Designing a minibinder against a MaoC-like domain protein

The target is a MaoC-like domain-containing protein from Hyphomicrobiales: MSGARLPAIGERTPDWRIGPFDAAALQAYAAASGDANPLHLDDDLAHAIGFPAPPVHGMKLLAAFEPLLCAWRRDLFLARLSAKFVQPVLRGEEVTLSGRVLRSSPEEGVFLRLLAYGATRAPALVGEALMTAPRKFRP

The starting binder has 78 residues: MFTPYVFLMFLGIARQVNKEIFEKLKKFKEKEGYSDFSEEEKEEFKKLLRKVAEKAKKKQGPEIYYMLEEFLEDLESQ

Structure prediction before any mutation:
């Protein structure tokens, strides 16, 4: 048996703080991802809909969980990463990323709930990750 | 305010494709939540969002339609 233990149900990842993101960061993400929706780039549009700044791309926030999870458990492979985007995080807001183990077994892997917070108490992103042991040994 | 991320994405798309639809959709932001929509407002909201998806499908691809229907399903389940 490997000496490494799977994370326990209820175990939390370290919290990471990322951002705040400036306009150049959102422009760079738009270029890299191909998501040029003016929602994220156009200050006049943000003001027209009542926000002081454009919201950050939801997928940019979700993608930030990959380095968090890989640093948390370098012995596990990130097999799946998905989210629902509940409310916006605005350009200029600091973002807090957190994760919690919901299920953990050798057969199914480690399943986590992910939360991202901007300036509000309610999460902006509610996501999920599946991490599995890399296939290193064959019978 | 009613500001789910997918709704805001559709506002951005609407601004690009049809100003009248954008202005009509923007008013729903002032609601507290989907449960505060009347049945007439829910029908109008869905109709406007589907029009945005149709006008944008060539540029955005069919994924915009699936994203919209998942979003609407999630709203109804709340």
């Amino acid at each position: 048996m490997s000496g490494a233990r799977l994370p326990a149900i209820g175990e939390r990842t370290p919290d990471w703080r990322i951002g705040p993101f400036d306009a150049a960061a959102l422009q760079a993400y738009a270029a890299a991802s191909g998501d040029a929706n003016p929602l994220h780039l156009d200050d006049d549009l943000a003001h027209a809909i009542g926000f002081p700044a454009p919201p950050v791309h939801g997928m940019k926030l979700l993608a930030a969980f990959e380095p968090l999870l890989c640093a948390w458990r370098r012995d596990l492979f990130l097999a799946r990463l998905s989210a629902k985007f509940v409310q916006p995080v605005l350009r200029g807001e600091e973002v807090t990323l957190s994760g919690r183990v919901l299920r953990s077994s050798p057969e199914e892997g480690v399943f986590l709930r992910l939360l991202a917070y901007g300036a509000t108490r309610a999460p902006a992103l509610v996501g999920e990750a599946l991490m599995t042991a890399p296939r290193k040994f064959r019978p | 305010m009613f500001t789910p991320y997918v709704f805001l994405m559709f506002l951005g798309i609407a601004r690009q494709v049809n100003k009248e639809i954008f202005e009509k959709l923007k008013k729903f932001k002032e609601k507290e939540g989907y449960s505060d929509f009347s049945e007439e407002e829910k029908e109008e909201f869905k109709k406007l969002l589907r029009k945005v998806a149709e006008k944008a499908k060539k540029k955005q691809g069919p994924e915009i339609y699936y994203m919209l229907e998942e979003f609407l399903e999630d709203l109804e389940s709340q």

On the target, the site includes helical residues P38, L39, H40, L45, A48, I49 and G58, strand residues K84 and F85, and loop residues such as N37, F51 and P88. The binder meets it mainly with its first two helices, while D74 on its fourth forms a salt bridge with target K84. All structures and binding effects described here are computed, and none is measured. Each step alters the current lead, the best design so far, and is compared with it.

Step 1. What happens with R15M in the binder's first helix and K29E in its second? Prediction: the pair is tolerated, with no clear gain, so the starting design remains the lead. R15 lay against target L45, which M15 only grazes. E29 still touches target I49 but loses the lysine's hydrogen bond to that residue's backbone and its contact with F51. These contacts appear dispensable, unless the changes offset each other.

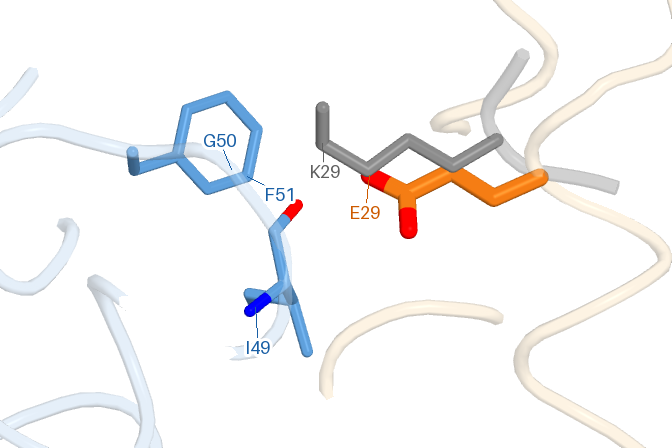
K29E beside target I49, G50 and F51, with the old side chain gray, the new one orange and target residues blue. Only one of the repeated predictions is pictured each time, with dashes for its possible hydrogen bonds; only those that persist from model to model count as bonds in the text.

Step 2. How does the binder fare with Y5F in the first helix, together with K29Y? Prediction: it ranks far worse, and both changes are dropped. No reliable binding arrangement emerges, so the new contacts cannot be read. Y5 had hydrogen-bonded to target H40 and the G58 backbone, and phenylalanine lacks its hydroxyl. Position 29 also gains a rigid ring, so either change could be responsible.

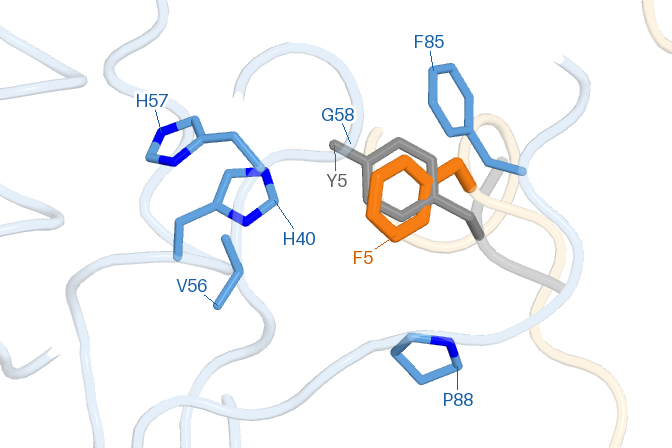
Y5F among target H40, H57, G58, F85 and P88.

Step 3. What if K29Y comes with E70Y, in the fourth helix? Prediction: affinity is expected to fall sharply, and the lead stands. Again the binder finds no dependable position. E70 had no lasting contact with the target, whereas K29 touched I49 and F51. Suspicion falls on the tyrosine at 29 shared with step 2, although it is never tested alone.

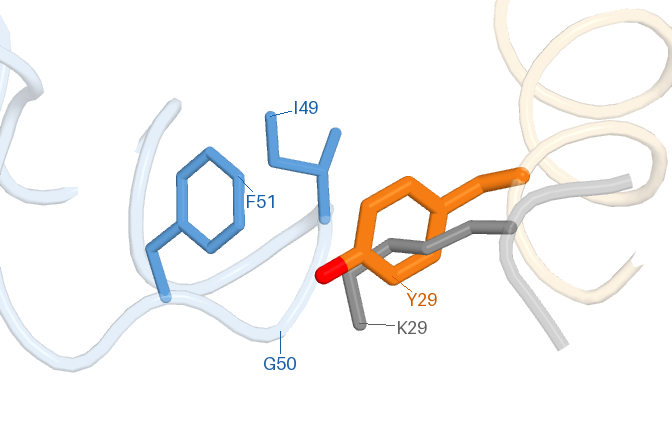
K29Y next to target I49, G50 and F51.

Step 4. What do K29R and D74S do together? Prediction: the design ranks about level with the lead and is not kept. R29 preserves the hydrogen bond to the backbone of target I49 but no longer reaches F51. S74 gives up the salt bridge with target K84, and binder K26 loses its bond to the A48 backbone. Such exposed polar links may add little, since water competes for them.

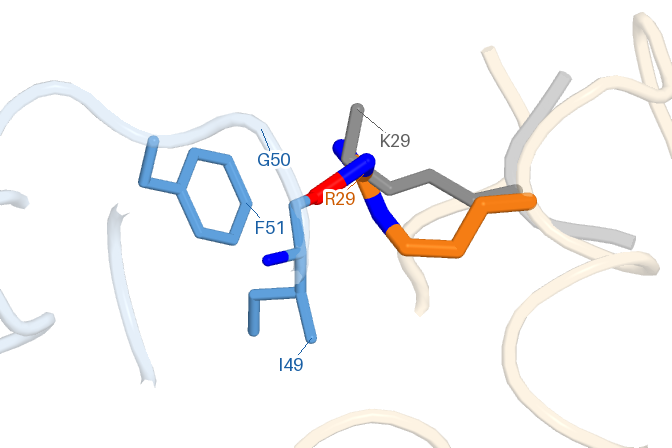
K29R alongside target I49, G50 and F51.

Step 5. What does R15Y do on its own? Prediction: it ranks better and becomes the current lead. Tyrosine rests against target L45, as arginine did, while binder L11 eases away from I49. The contacts alone do not explain the gain, but a flat aromatic ring plausibly covers a leucine better than a flexible, charged chain does.

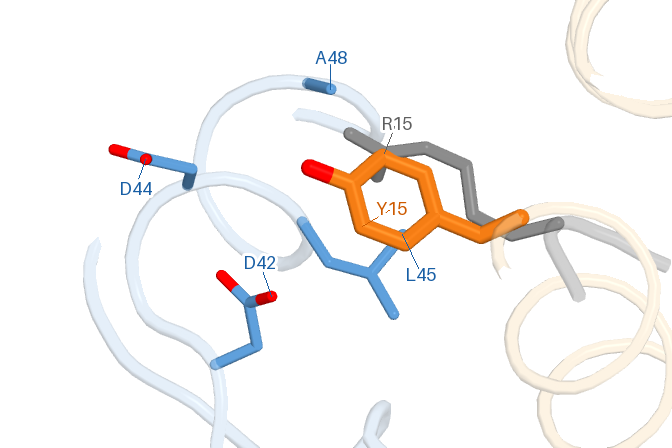
R15Y near target D42, D44, L45 and A48.

Step 6. What follows from combining Y5F with L11M in the first helix? Prediction: expected affinity is lower, and neither is retained. M11 reaches target I49 more fully than leucine did, though binder K26 loses contact there. F5 stays against target G58 and F85 and adds P88, but cannot hydrogen-bond to H40 or the G58 backbone. The missing hydroxyl is a likely cost, although L11M may contribute.

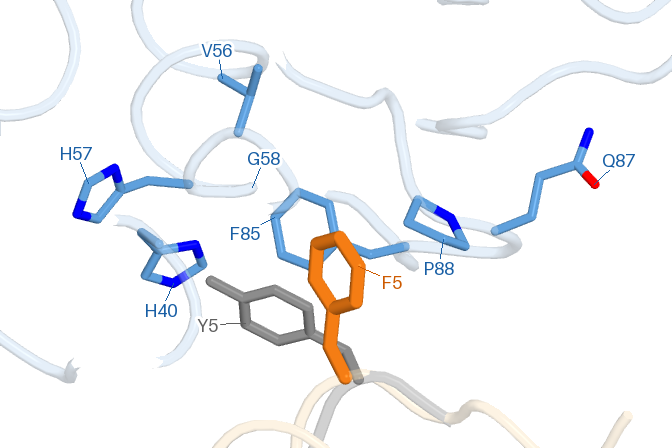
Y5F surrounded by target H40, G58, F85, Q87 and P88.

Step 7. How do the neighboring changes Y15R and Q16H turn out? Prediction: they are very damaging, and the lead is unchanged. R15 still touches target L45, and H16 takes over the glutamine's contact with P38. Farther away, binder Y5 leaves H40 and its G58 hydrogen bond for F51 and P88, while L8 trades L39 for I49. Undoing step 5 probably explains part of the loss, and histidine may add to it by unsettling the helix's position.

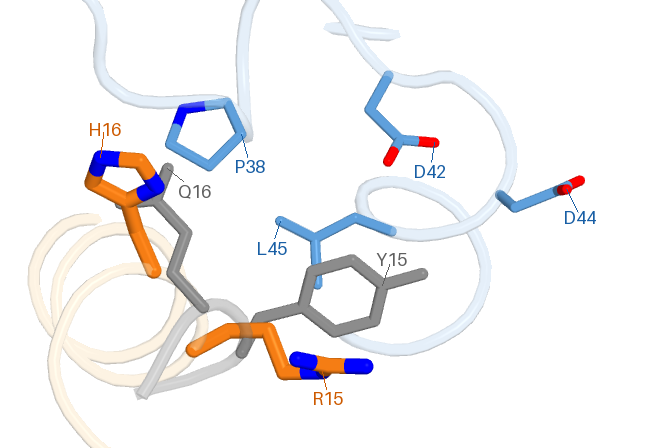
Y15R and Q16H facing target P38, D42, D44 and L45.

Step 8. What happens when the second helix receives F22N and K26N? Prediction: the design ranks much worse and is set aside. F22 covered target L45 and I49, while K26 touched I49 and hydrogen-bonded to the A48 backbone. Neither asparagine holds a contact. The binder shifts, with Y5 and L8 moving as in step 7. Short polar side chains seem unable to brace this helix against the hydrophobic patch.

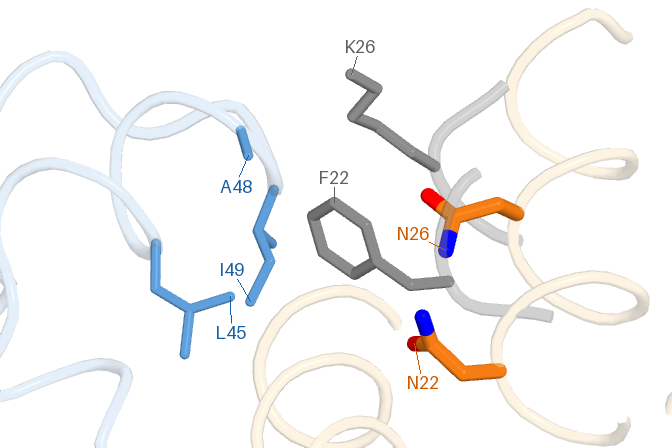
F22N and K26N opposite target L45, A48 and I49.

Step 9. What about K29L together with F45I, in the binder's third helix? Prediction: affinity is expected to rise, and both changes enter the lead. L29 keeps the contact with target I49 without the lysine's hydrogen bond, and leucine is a natural hydrophobic partner for isoleucine. Binder position 45 has no lasting target contact before or after, though it could act through the fold. This step cannot divide the credit.

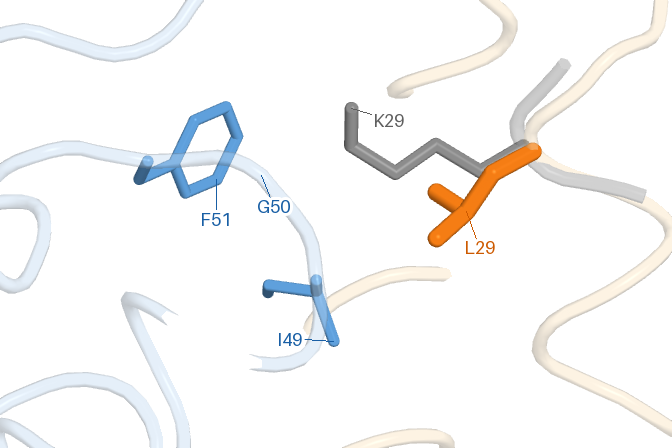
K29L beside target I49, G50 and F51.

Step 10. What is the effect of L29E alone? Prediction: it ranks worse, so leucine stays. Both side chains touch target I49, but glutamate brings a charge to a nonpolar surface and cannot donate a hydrogen bond to the backbone. Glutamate was tolerated in place of lysine in step 1, alongside R15M, which fits the idea that leucine suits this spot better than either.

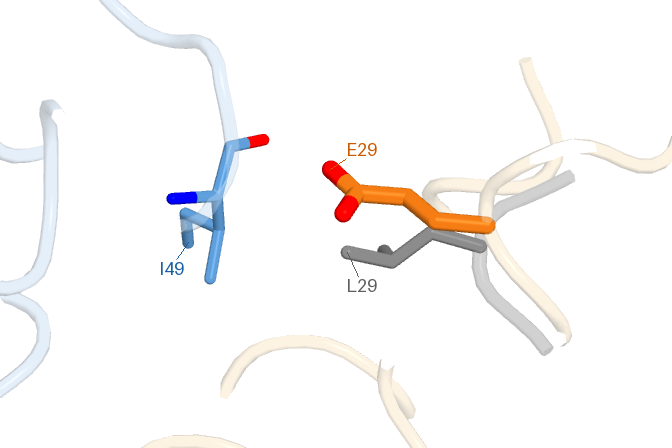
L29E next to target I49.

Step 11. How does the first helix respond to I13N? Prediction: expected affinity hardly moves, and the lead keeps isoleucine. Old and new side chains only brush target N37, and the added amide gains no hydrogen bond to it. This position seems too peripheral for the swap to matter much.

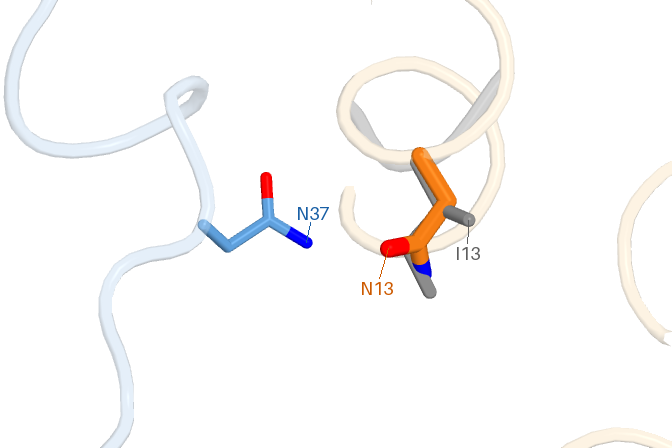
I13N near target N37.

Step 12. What comes of Y15H paired with K26V? Prediction: the pair is expected to reduce affinity and is discarded. In the current lead, Y15 spans target P38 and L45, but the smaller histidine reaches only L45. V26 scarcely meets I49, where lysine lay against it. Binder M9 and L11 gain contacts with target L39 and I49 respectively, apparently too little to make up for the shorter side chains.

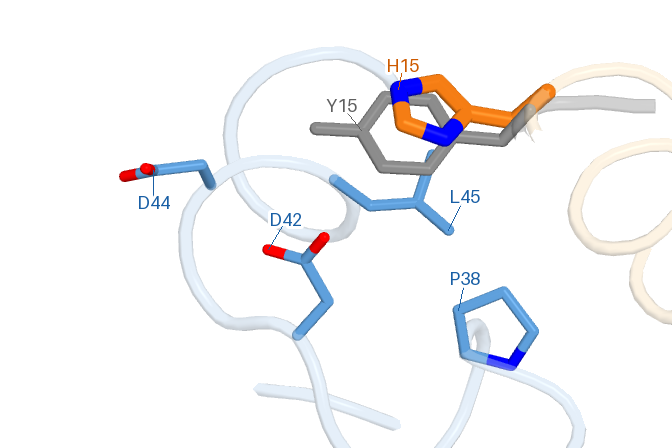
Y15H facing target P38, D42, D44 and L45.

Step 13. What do Y5H and G12E, both in the first helix, produce? Prediction: the design ranks far below the lead and is dropped. The binder docks differently, with H5 abandoning target H40, G58 and F85 to skim F51, Q87 and P88. G12 lay close to target N37, P38, L39 and L45. Its replacement hydrogen-bonds to N37 and H40 and touches L39, but approaches the like-charged D35. Losing the tyrosine, crowding the glycine's space, or both could explain the move.

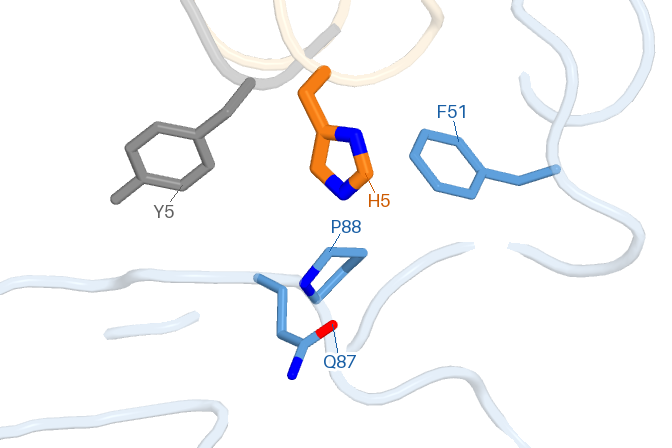
Y5H with target F51, Q87 and P88, the old binder overlaid on the new pose.

Step 14. How does F22H fare by itself? Prediction: it is damaging, and phenylalanine is retained. F22 pressed against target L45 and I49, which histidine meets only faintly. Binder M9 gains a contact with L39, yet the design still loses ground. As step 8 suggested, this patch appears to favor a large nonpolar side chain, and a smaller polar ring falls short.

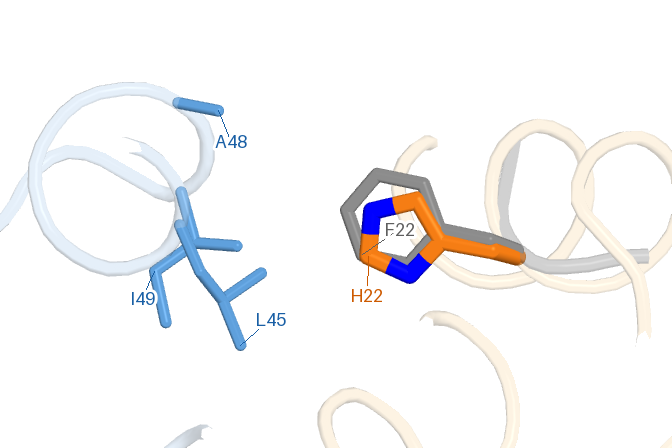
F22H opposite target L45, A48 and I49.

Step 15. What happens when M9E and Q16E add acidic side chains to the first helix? Prediction: the design ranks better and takes over as the lead. E9 keeps the backbone hydrogen bond that M9 made to target N37, adds side-chain bonds to N37 and H40, and lies against L39. E16 still touches P38, and binder Y5 gains a backbone-to-backbone bond with V86. The new bonds plausibly outweigh repulsion between E9 and nearby target D35, though neither change is tested alone.

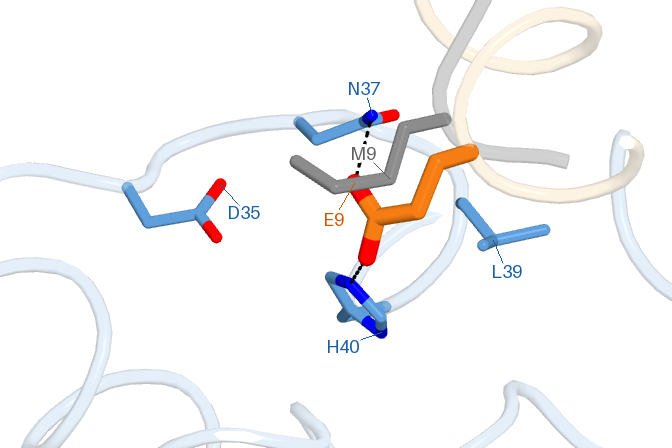
M9E among target D35, N37, L39 and H40.

Step 16. What do S38T, in a binder loop, and Q60F, in the third helix, contribute? Prediction: the ranking is essentially unchanged, and neither is carried forward. Neither position has a persistent target contact before or after. Even a large aromatic group has little to offer when no partner is within reach.

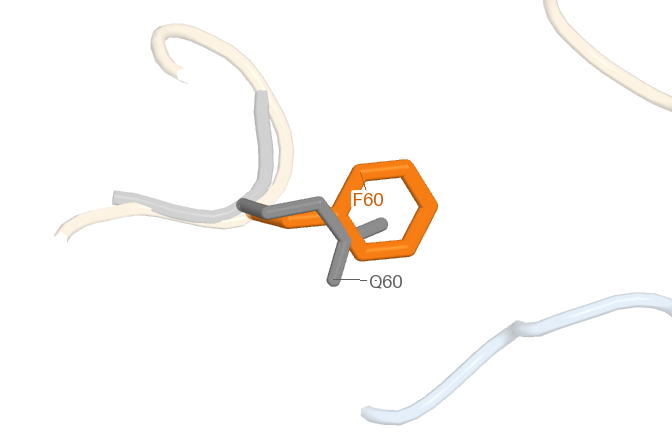
Q60F, with no target residue close enough to draw.

Step 17. What results from E16D together with L29K? Prediction: expected affinity falls, so the lead holds. The shorter D16 still touches target P38, and K29 restores the hydrogen bond to the I49 backbone, while binder Y5 loses its backbone bond with V86. The result fits a preference for leucine at 29, but aspartate, which favors helices less than glutamate does, may share the blame.

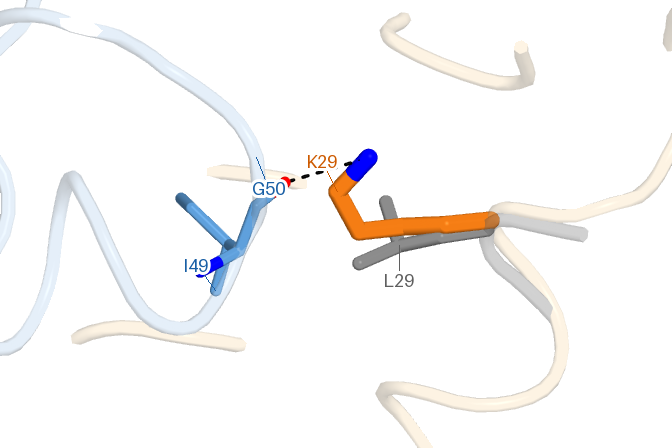
L29K beside target I49 and G50.

Step 18. How does the binder do with P4W, just before the first helix, and I13Q? Prediction: it ranks far worse, and both are rejected. W4 only grazes target V86, as proline did, and position 13 still just brushes N37. Binder Y5 loses its backbone bond with V86, and E9 its contact with L39. Since a similar amide at 13 was tolerated in step 11, P4W is the likelier cause, perhaps because rigid proline helps position Y5.

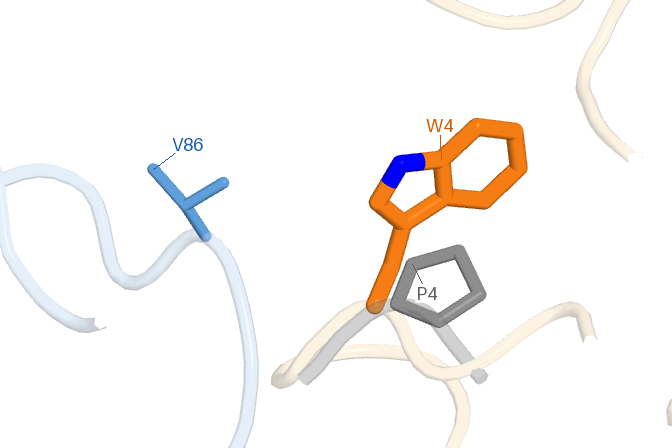
P4W next to target V86.

The best design overall is the lead from step 15, carrying M9E, R15Y, Q16E, K29L and F45I: MFTPYVFLEFLGIAYEVNKEIFEKLKKFLEKEGYSDFSEEEKEEIKKLLRKVAEKAKKKQGPEIYYMLEEFLEDLESQ

It ranks far better than the start, and its interface is predicted with confidence. In this model, binder E70 joins D74 in forming a salt bridge with target K84.

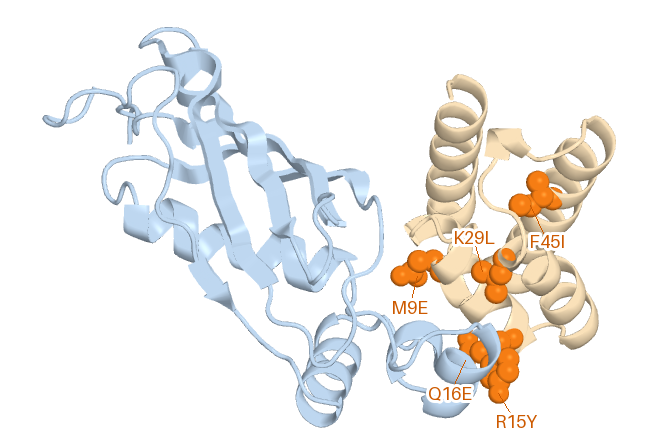
The final complex, with the target pale blue, the binder pale orange and side chains that differ from the start as orange spheres.

What does this target want from a binder? The predictions favor hydrophobic cover for its L45 and I49: tyrosine at binder position 15, which also reaches P38, phenylalanine at 22 and leucine at 29. They favor tyrosine at 5, lying against target H40 and F85 and hydrogen-bonding to the G58 backbone, with binder L8 nearby covering L39, F51 and P88. Glutamate at 9 supplies hydrogen bonds to target N37 and H40, and is favored as a pair with glutamate at 16, against P38.

The predictions argue against histidine at 22 and glutamate at 29. On the less certain evidence of paired changes, they also discourage replacing binder P4, Y5 or G12, shortening the side chains at 15 or 26, and placing histidine at 16 or tyrosine at 29. The salt bridge from D74 looks expendable, and the changes tried at 38 and 60, away from the interface, bring no predicted benefit.